# Reading a nanobody interface on a DUF7683 domain

The binder covers a patch of strands and loops, edged by helix, on a DUF7683 domain-containing protein from Nocardia. Every structure and outcome here comes from prediction, with no binding measured.

Target: MRLVVTVFDNASAGLVEEVDVTAVGHESAAELLGVPFENLVYVQPLNSEQVSEISRRTGIALTVDTDKRSYFLEGQAEFPGETWPPVDADE

Starting nanobody: QVQLQESGGGLVQAGGSLRLSCAASGSTVRRYLMGWYRQAPGKQRELVAVIGFLLTNYADSVKGRFTISRDNAKNTVYLQMDSLRPEDTAVYYCNALSFGRGYEAYWGQGTQVTVSS

Backbone model:
């Protein structure tokens, strides 16, 4: 499973960038977000502190401007054709 | 694809409360990252709150005053707005953001919230 930070412009809702952050580590990402490891398959909103910490842990430059942009962490399938988010997420 | 209809806006005095509703049709809200955005006159649209499967996030200016929630059975997302201030005056938009096979955003028409001092 790849971990990706997706960045959207608040005014347009358009995608600004996608950044592969798999190097942060799945366990590390789960701890940072405060979610169970198995729930990394769902798209999660990120606050400014979490974006900064992902940038620090990976060495990848991520500009934080939460007034103008929204940030999300998503798990992406490594193989085309897999469905995300999984349909078995309902309760 | 999903269609979104906001309701619950209006005029309220400072310190008051409103609850906004976003009714979805054509698809289920649990398949989307749902959010509320707002745009005041002459300003850029800004994020207010988002609700994912497990986590919520809020703009700093509304933390502790606003609460986003979801009712999957009613296919509806809510924004409870408490301790309203004149600077909360804006058009509020519901948003559904699709992930996976492409990034698509769906917007409602907006509902006006006016907070008088």
């Amino acid at each position: 499973m790849r971990l990706v930070v997706t960045v959207f412009d608040n005014a347009s809702a358009g995608l600004v960038e996608e950044v592969d952050v798999t190097a942060v580590g799945h366990e590390s990402a789960a701890e940072l977000l405060g979610v169970p490891f198995e729930n990394l398959v769902y798209v999660q909103p990120l606050n400014s502190e979490q974006v900064s910490e992902i940038s620090r842990r990976t060495g990848i430059a991520l500009t934080v401007d939460t007034d103008k942009r929204s940030y999300f962490l998503e798990g992406q399938a490594e193989f085309p054709g897999e469905t995300w988010p999984p349909v078995d997420a309902d309760e | 694809q999903v269609q979104l209809q906001e309701s619950g806006g209006g005029l309220v005095q400072a310190g008051g409360s409103l609850r906004l509703s976003c009714a979805a049709s054509g698809s289920t809200v649990r398949r989307y990252l749902m959010g509320w955005y707002r745009q005041a006159p002459g300003k850029q649209r800004e994020l207010v709150a988002v609700i994912g499967f497990l986590l919520t996030n809020y703009a700093d200016s509304v933390k502790g005053r606003f609460t986003i929630s979801r009712d999957n059975a009613k296919n509806t997302v809510y924004l409870q707005m408490d301790s309203l201030r004149p600077e909360d005056t804006a058009v509020y938009y519901c948003n559904a953001l699709s992930f996976g096979r492409g990034y698509e955003a769906y917007w409602g028409q907006g509902t006006q919230v006016t907070v008088s001092s």

Numbering runs sequentially along each chain. Edits always belong to the binder, and each variant is compared with the parent sequence, the best design so far.

## Variant 1

Problem: In CDR2, L54 touches target V35 and N39. In CDR3, R101 touches target G81 and A105 grazes target A13. What do L54E, R101G and A105Q do?

Solution: They are predicted to stabilize the complex and are carried forward. E54 still touches V35 and hydrogen-bonds to target N39 and, through its backbone, target Q44. Q105 bonds to A13's backbone, G101 has no steady contact, and binder F53 gains a backbone pairing with target V43. The added hydrogen bonds plausibly help, though no edit is isolated.

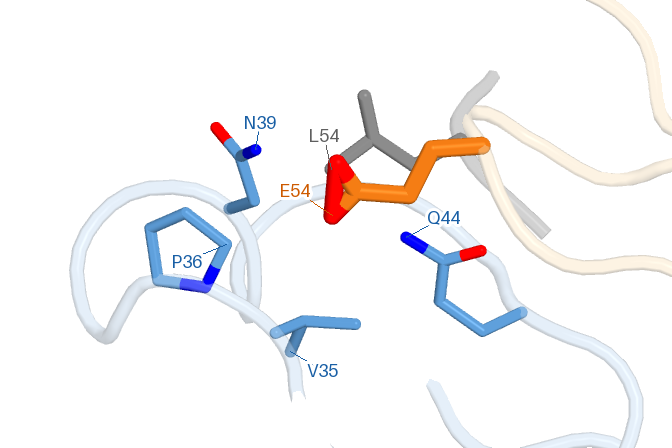
L54E near target V35, N39 and Q44, with the old side chain gray, the new orange and target residues blue. The close-ups each come from a single predicted structure, whose polar contacts are dashed; the description keeps to bonds found in a majority of the models.

## Variant 2

Problem: CDR2's F53 lies against target N39 and Y42 and pairs with V43. How does F53I fare?

Solution: It is predicted to be very harmful, with no reliable placement. Branched isoleucine probably cannot replace the flat ring against Y42.

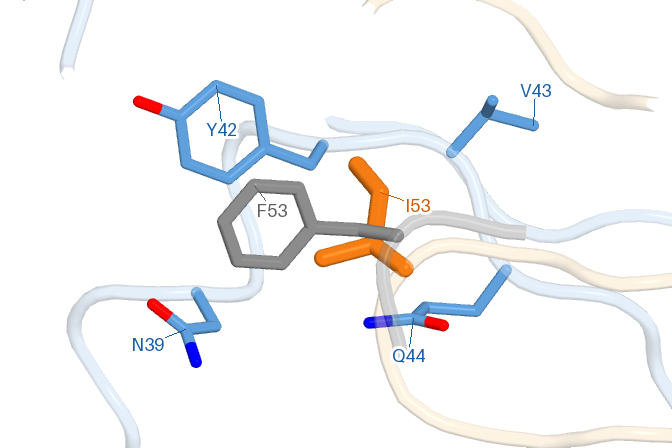
F53I overlaid on the parent pose, near target N39, Y42 and V43.

## Variant 3

Problem: E54 bonds to target N39 and Q44, neighboring L55 nestles among target L33, V35, Q44 and P45, and Q105 holds target A13. What follows from E54L, L55G and Q105G?

Solution: The variant is far inferior by the score, and its docking is uncertain. Stripping polar contacts and leucine packing together may explain this.

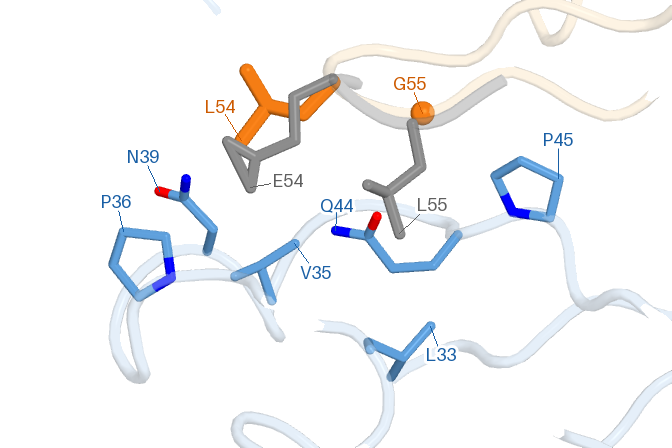
E54L and L55G near target L33, V35, N39 and Q44.

## Variant 4

Problem: F53 meets target Y42. In CDR3, L97 touches target F8 and F72, while Y103 covers target T6, F8 and L15 and hydrogen-bonds to E18, E74 and Q76. What about F53W, L97M and Y103F?

Solution: They are predicted to destabilize the complex greatly, leaving no trustworthy pose. Losing tyrosine's hydroxyl or crowding position 53 could be responsible.

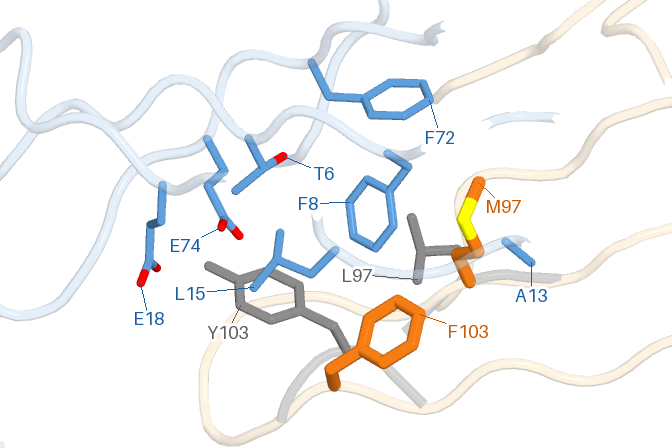
Y103F and L97M overlaid on the parent pose, near target F8, E18, F72 and E74.

## Variant 5

Problem: CDR2's N57 touches target P45 and N47 and bonds to L46's backbone. What does N57P do?

Solution: The edit is predicted to be very harmful, and the binder finds no clear position. Proline cannot donate hydrogen bonds and may distort the loop.

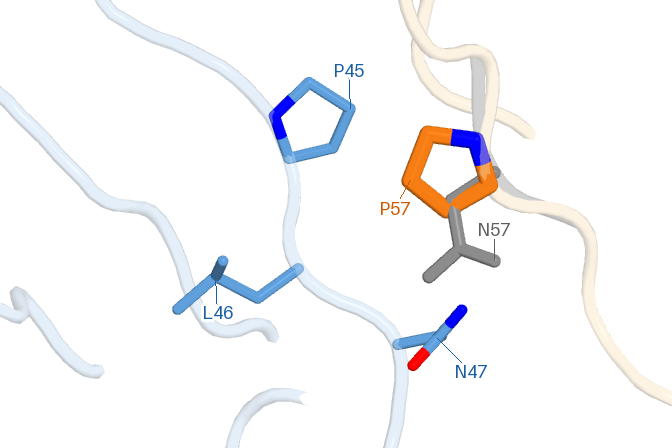
N57P overlaid on the parent pose, near target P45, L46 and N47.

## Variant 6

Problem: CDR1's T28 has no steady contact, E54 bonds to target N39 and Q44, and CDR2's T56 grazes target P45. How do T28S, E54V and T56S fare?

Solution: The variant is inferior by the score and docks differently. V54 now meets target V4, T6, E18 and E74, S56 bonds to target Q76, and S28 stays free. Losing glutamate may unseat CDR2.

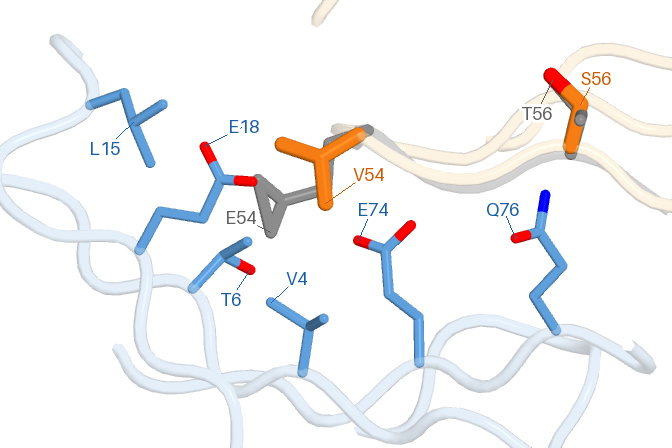
E54V and T56S near target T6, E18, E74 and Q76, with the old binder overlaid on the new pose.

## Variant 7

Problem: The binder's L33, in CDR1, rests on target V43 and F72. What does L33W do?

Solution: It is predicted to destabilize the complex severely, with no dependable pose. Tryptophan is probably too bulky here.

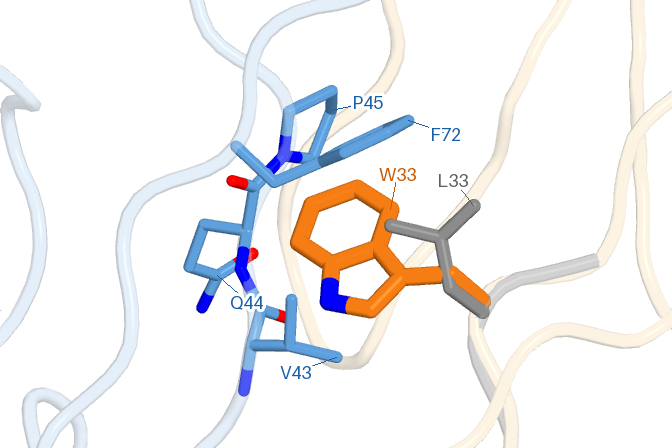
L33W overlaid on the parent pose, near target V43 and F72.

## Variant 8

Problem: L55 touches target L33 and V35, L97 touches target F8 and F72, and Y103 bonds to target E18, E74 and Q76. What follows from L55G, L97I and Y103F?

Solution: By the score, this is far inferior, and placement is unresolved. Both L55G and Y103F recur from earlier setbacks, so either lost packing or lost hydrogen bonds could matter.

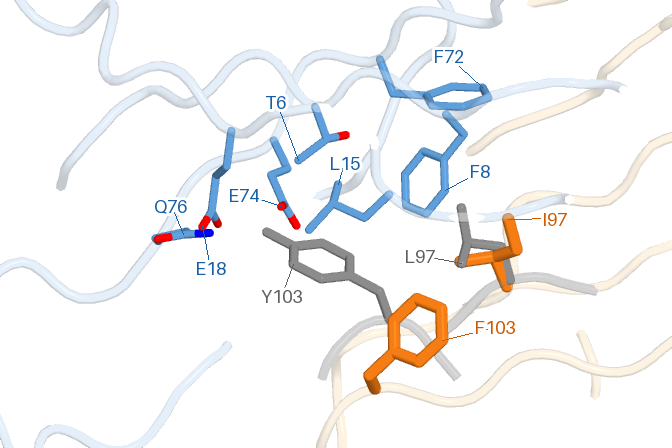
Y103F and L97I overlaid on the parent pose, near target F8, E18, F72 and E74.

## Variant 9

Problem: CDR2's G52 grazes target V43, Q44 and P45, L55 touches target L33 and V35, and N57 bonds to target L46. What about G52Y, L55E and N57W?

Solution: Together they are predicted to be very harmful, and no convincing pose emerges. Large rings may crowd the loop, while glutamate brings charge against hydrophobic residues.

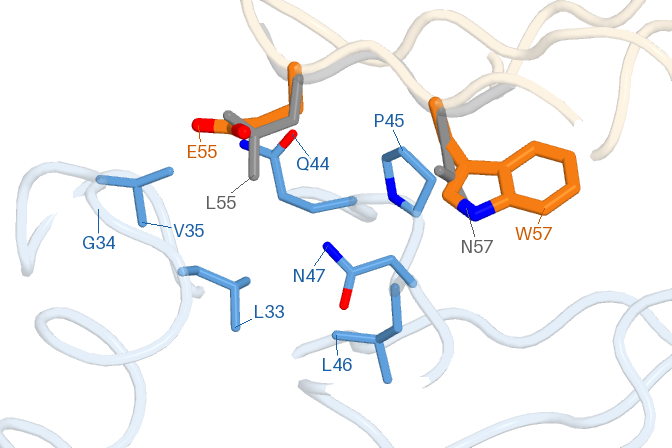
L55E and N57W overlaid on the parent pose, near target L33, V35, P45 and L46.

## Variant 10

Problem: CDR1's R31 forms a salt bridge with target D88, F53 meets target Y42, and N57 bonds to target L46. How do R31I, F53Q and N57W fare?

Solution: The variant is far inferior by the score, with uncertain docking. It removes a charge, a ring and a small polar group, any of which might matter.

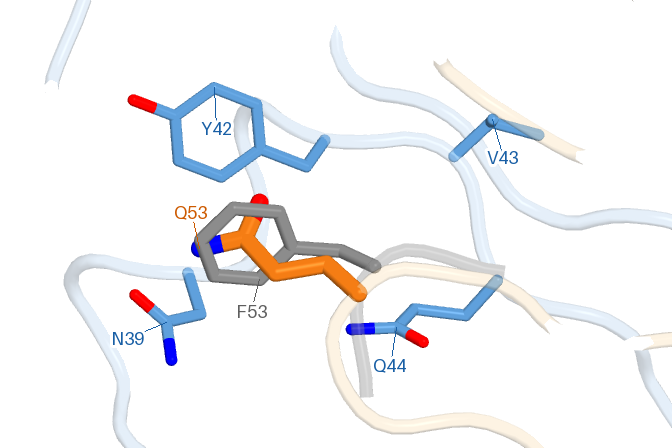
F53Q overlaid on the parent pose, near target N39, Y42 and V43.

## Variant 11

Problem: F53 touches target N39 and Y42 and pairs with V43. What does F53Y do?

Solution: It is predicted to be harmless but no improvement, so F53 stays. Y53 keeps those contacts and adds a backbone bond to target Q44, while binder R45 loses one to target N10. The six-membered ring appears to be what counts.

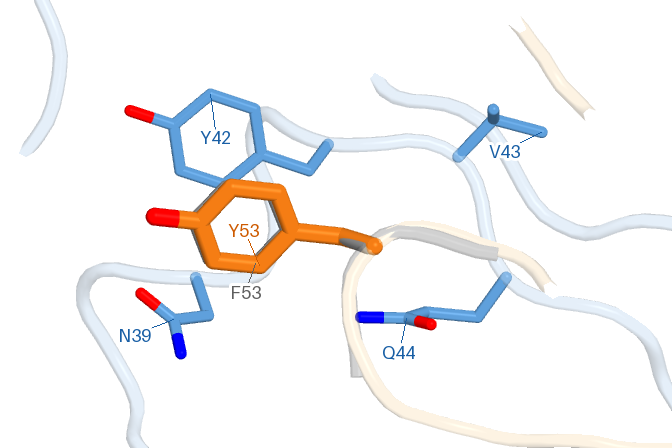
F53Y near target N39, Y42, V43 and Q44.

## Variant 12

Problem: E54 touches target V35 and bonds to N39 and Q44. What does E54F do?

Solution: The edit is predicted to destabilize the complex. F54 lies against target N39 and Y42 without hydrogen bonding, and binder F53 and L55 lose their backbone bonds to the target. Glutamate seems to align its neighbors.

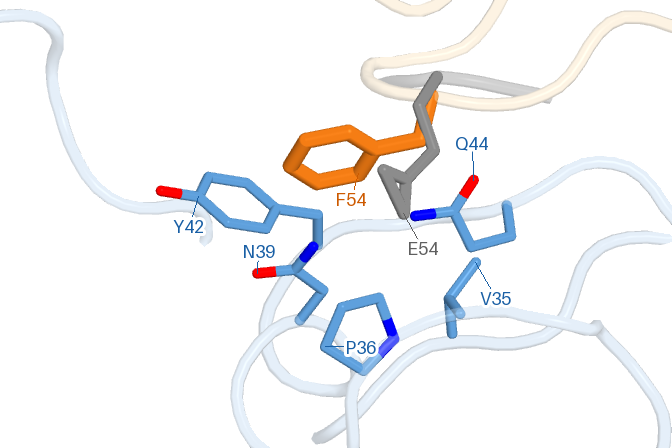
E54F near target V35, N39, Y42 and Q44.

## Variant 13

Problem: F53 meets target N39 and Y42, E54 bonds to target N39 and Q44, and CDR3's F99 touches target V43 and E74. What about F53Y, E54Y and F99V?

Solution: This combination is inferior by the score. Y53 retains only Y42, Y54 rests on target V35 and P36, and V99 retains only V43. Since F53Y alone is neutral, the lost glutamate or smaller residue 99 is likelier responsible.

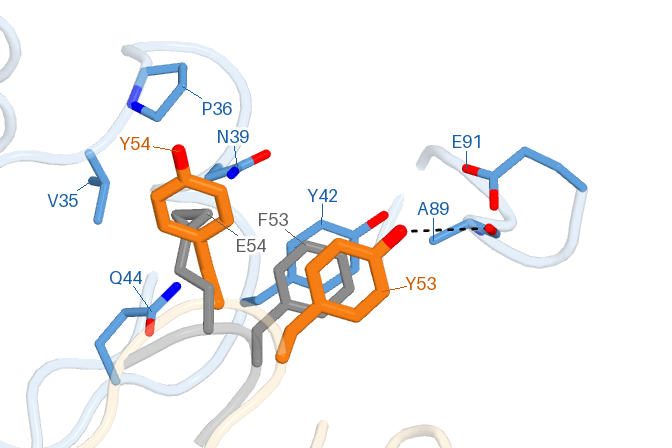
E54Y and F53Y near target V35, P36, N39 and Y42.

## Variant 14

Problem: E54 bonds to target N39, L55 touches target L33 and V35, and Y103 bonds to target E18, E74 and Q76. How do E54Y, L55G and Y103R fare?

Solution: They are predicted to be very harmful, with no reliable pose. Every variant containing L55G behaves this way, which implicates it without isolating it.

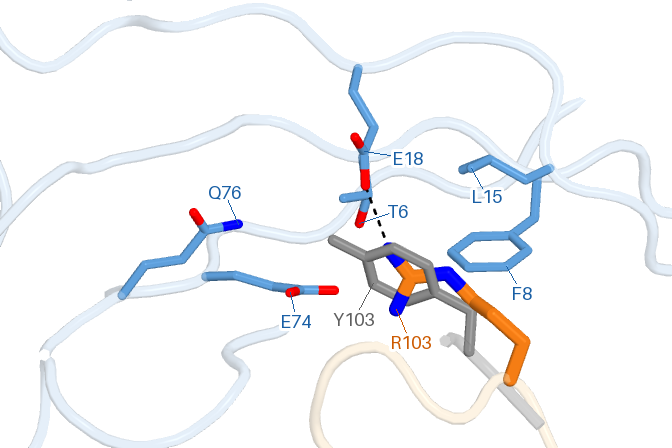
Y103R near target L15, E18, E74 and Q76.

## Variant 15

Problem: T56 grazes target P45, L97 touches target F8 and F72, and Y103 bonds to target E18, E74 and Q76. What follows from T56S, L97V and Y103R?

Solution: The variant is superior by the score and becomes the parent sequence. R103 touches target L15 and forms salt bridges with E18 and E74. V97 keeps F8, S56 still grazes P45, and framework L47 gains a backbone pairing with target N10. Charge matching is a plausible cause, and variant 14's trouble probably lies in CDR2.

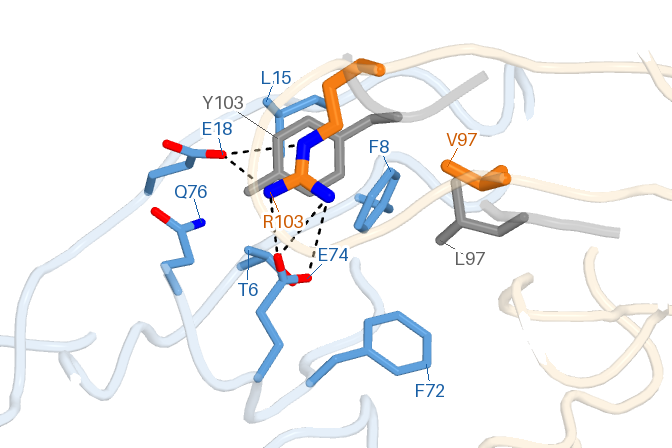
Y103R and L97V near target F8, L15, E18 and E74.

## Variant 16

Problem: CDR3's G102 makes no steady target contact. What does G102S do?

Solution: It is predicted to be helpful and is kept. S102 has no steady contact either, so contacts do not explain the gain.

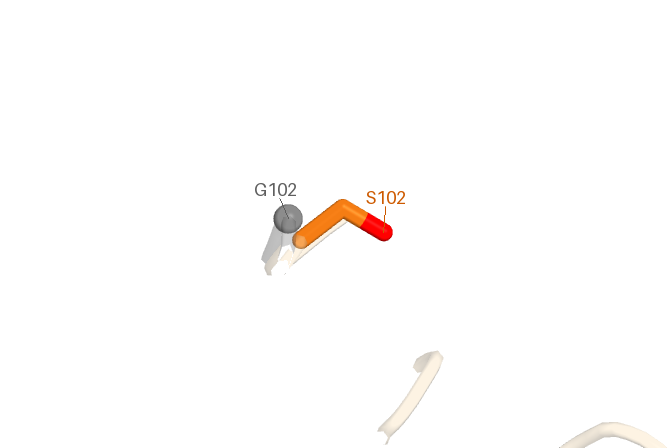
G102S, with no target residue near enough to draw.

## Variant 17

Problem: R31 now lacks steady contacts, binder L33 touches target V43 and F72, and CDR3's G100 bonds through its backbone to target E74. What about R31K, L33I and G100S?

Solution: They are predicted to destabilize the complex. K31 stays free and I33 adds target F8, but S100 only brushes target W84, and binder R30 loses its salt bridge with target D88. The missing E74 bond may contribute.

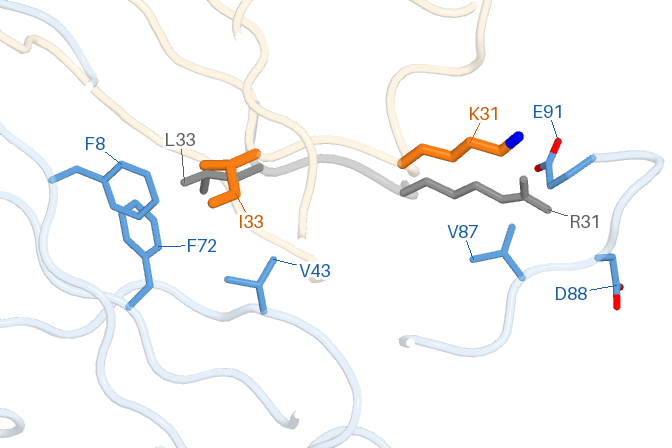
L33I and R31K near target F8, V43, F72 and D88.

## Variant 18

Problem: G100's backbone bonds to target E74. What does G100L do?

Solution: It is inferior by the score. L100 touches target P85 instead, while binder L33 loses target V43 and binder V97 loses target F8. Glycine may permit a backbone shape that serine and leucine disfavor.

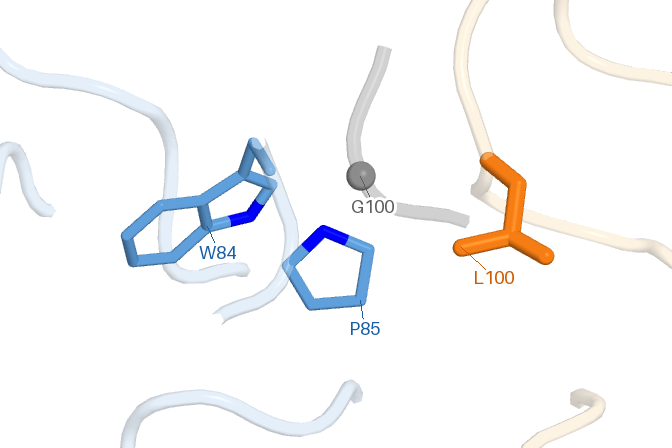
G100L near target W84 and P85, with the old binder overlaid on the new pose.

## What the predictions favor

Variant 16 is best overall, far superior to the start by the score, with a confidently modelled interface. It carries L54E, T56S, L97V, R101G, G102S, Y103R and A105Q.

Final nanobody: QVQLQESGGGLVQAGGSLRLSCAASGSTVRRYLMGWYRQAPGKQRELVAVIGFELSNYADSVKGRFTISRDNAKNTVYLQMDSLRPEDTAVYYCNAVSFGGSREQYWGQGTQVTVSS

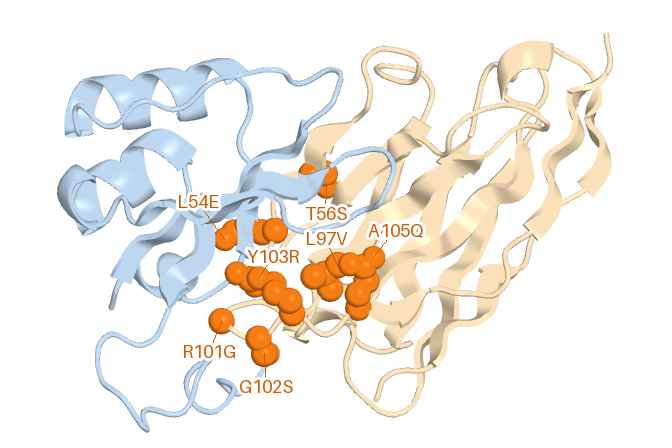
The final complex, with the target pale blue, the binder pale orange and changed side chains as orange spheres.

In CDR2, the predictions favor phenylalanine or tyrosine at 53 against target Y42, glutamate at 54 for target N39 and Q44, leucine at 55 beside target L33 and V35, and asparagine at 57 for target L46's backbone. Moderate hydrophobic side chains at binder 33 and 97 suit target V43, F72 and F8. Glycine at 100 preserves the bond to target E74. Arginine at 103 complements target E18 and E74, and glutamine at 105 reaches target A13, though both arrive alongside other edits.

The predictions argue against tryptophan at 33, isoleucine at 53, hydrophobic residues at 54, proline at 57 and larger residues at 100. Less certainly, they also discourage glycine at 55 and phenylalanine at 103.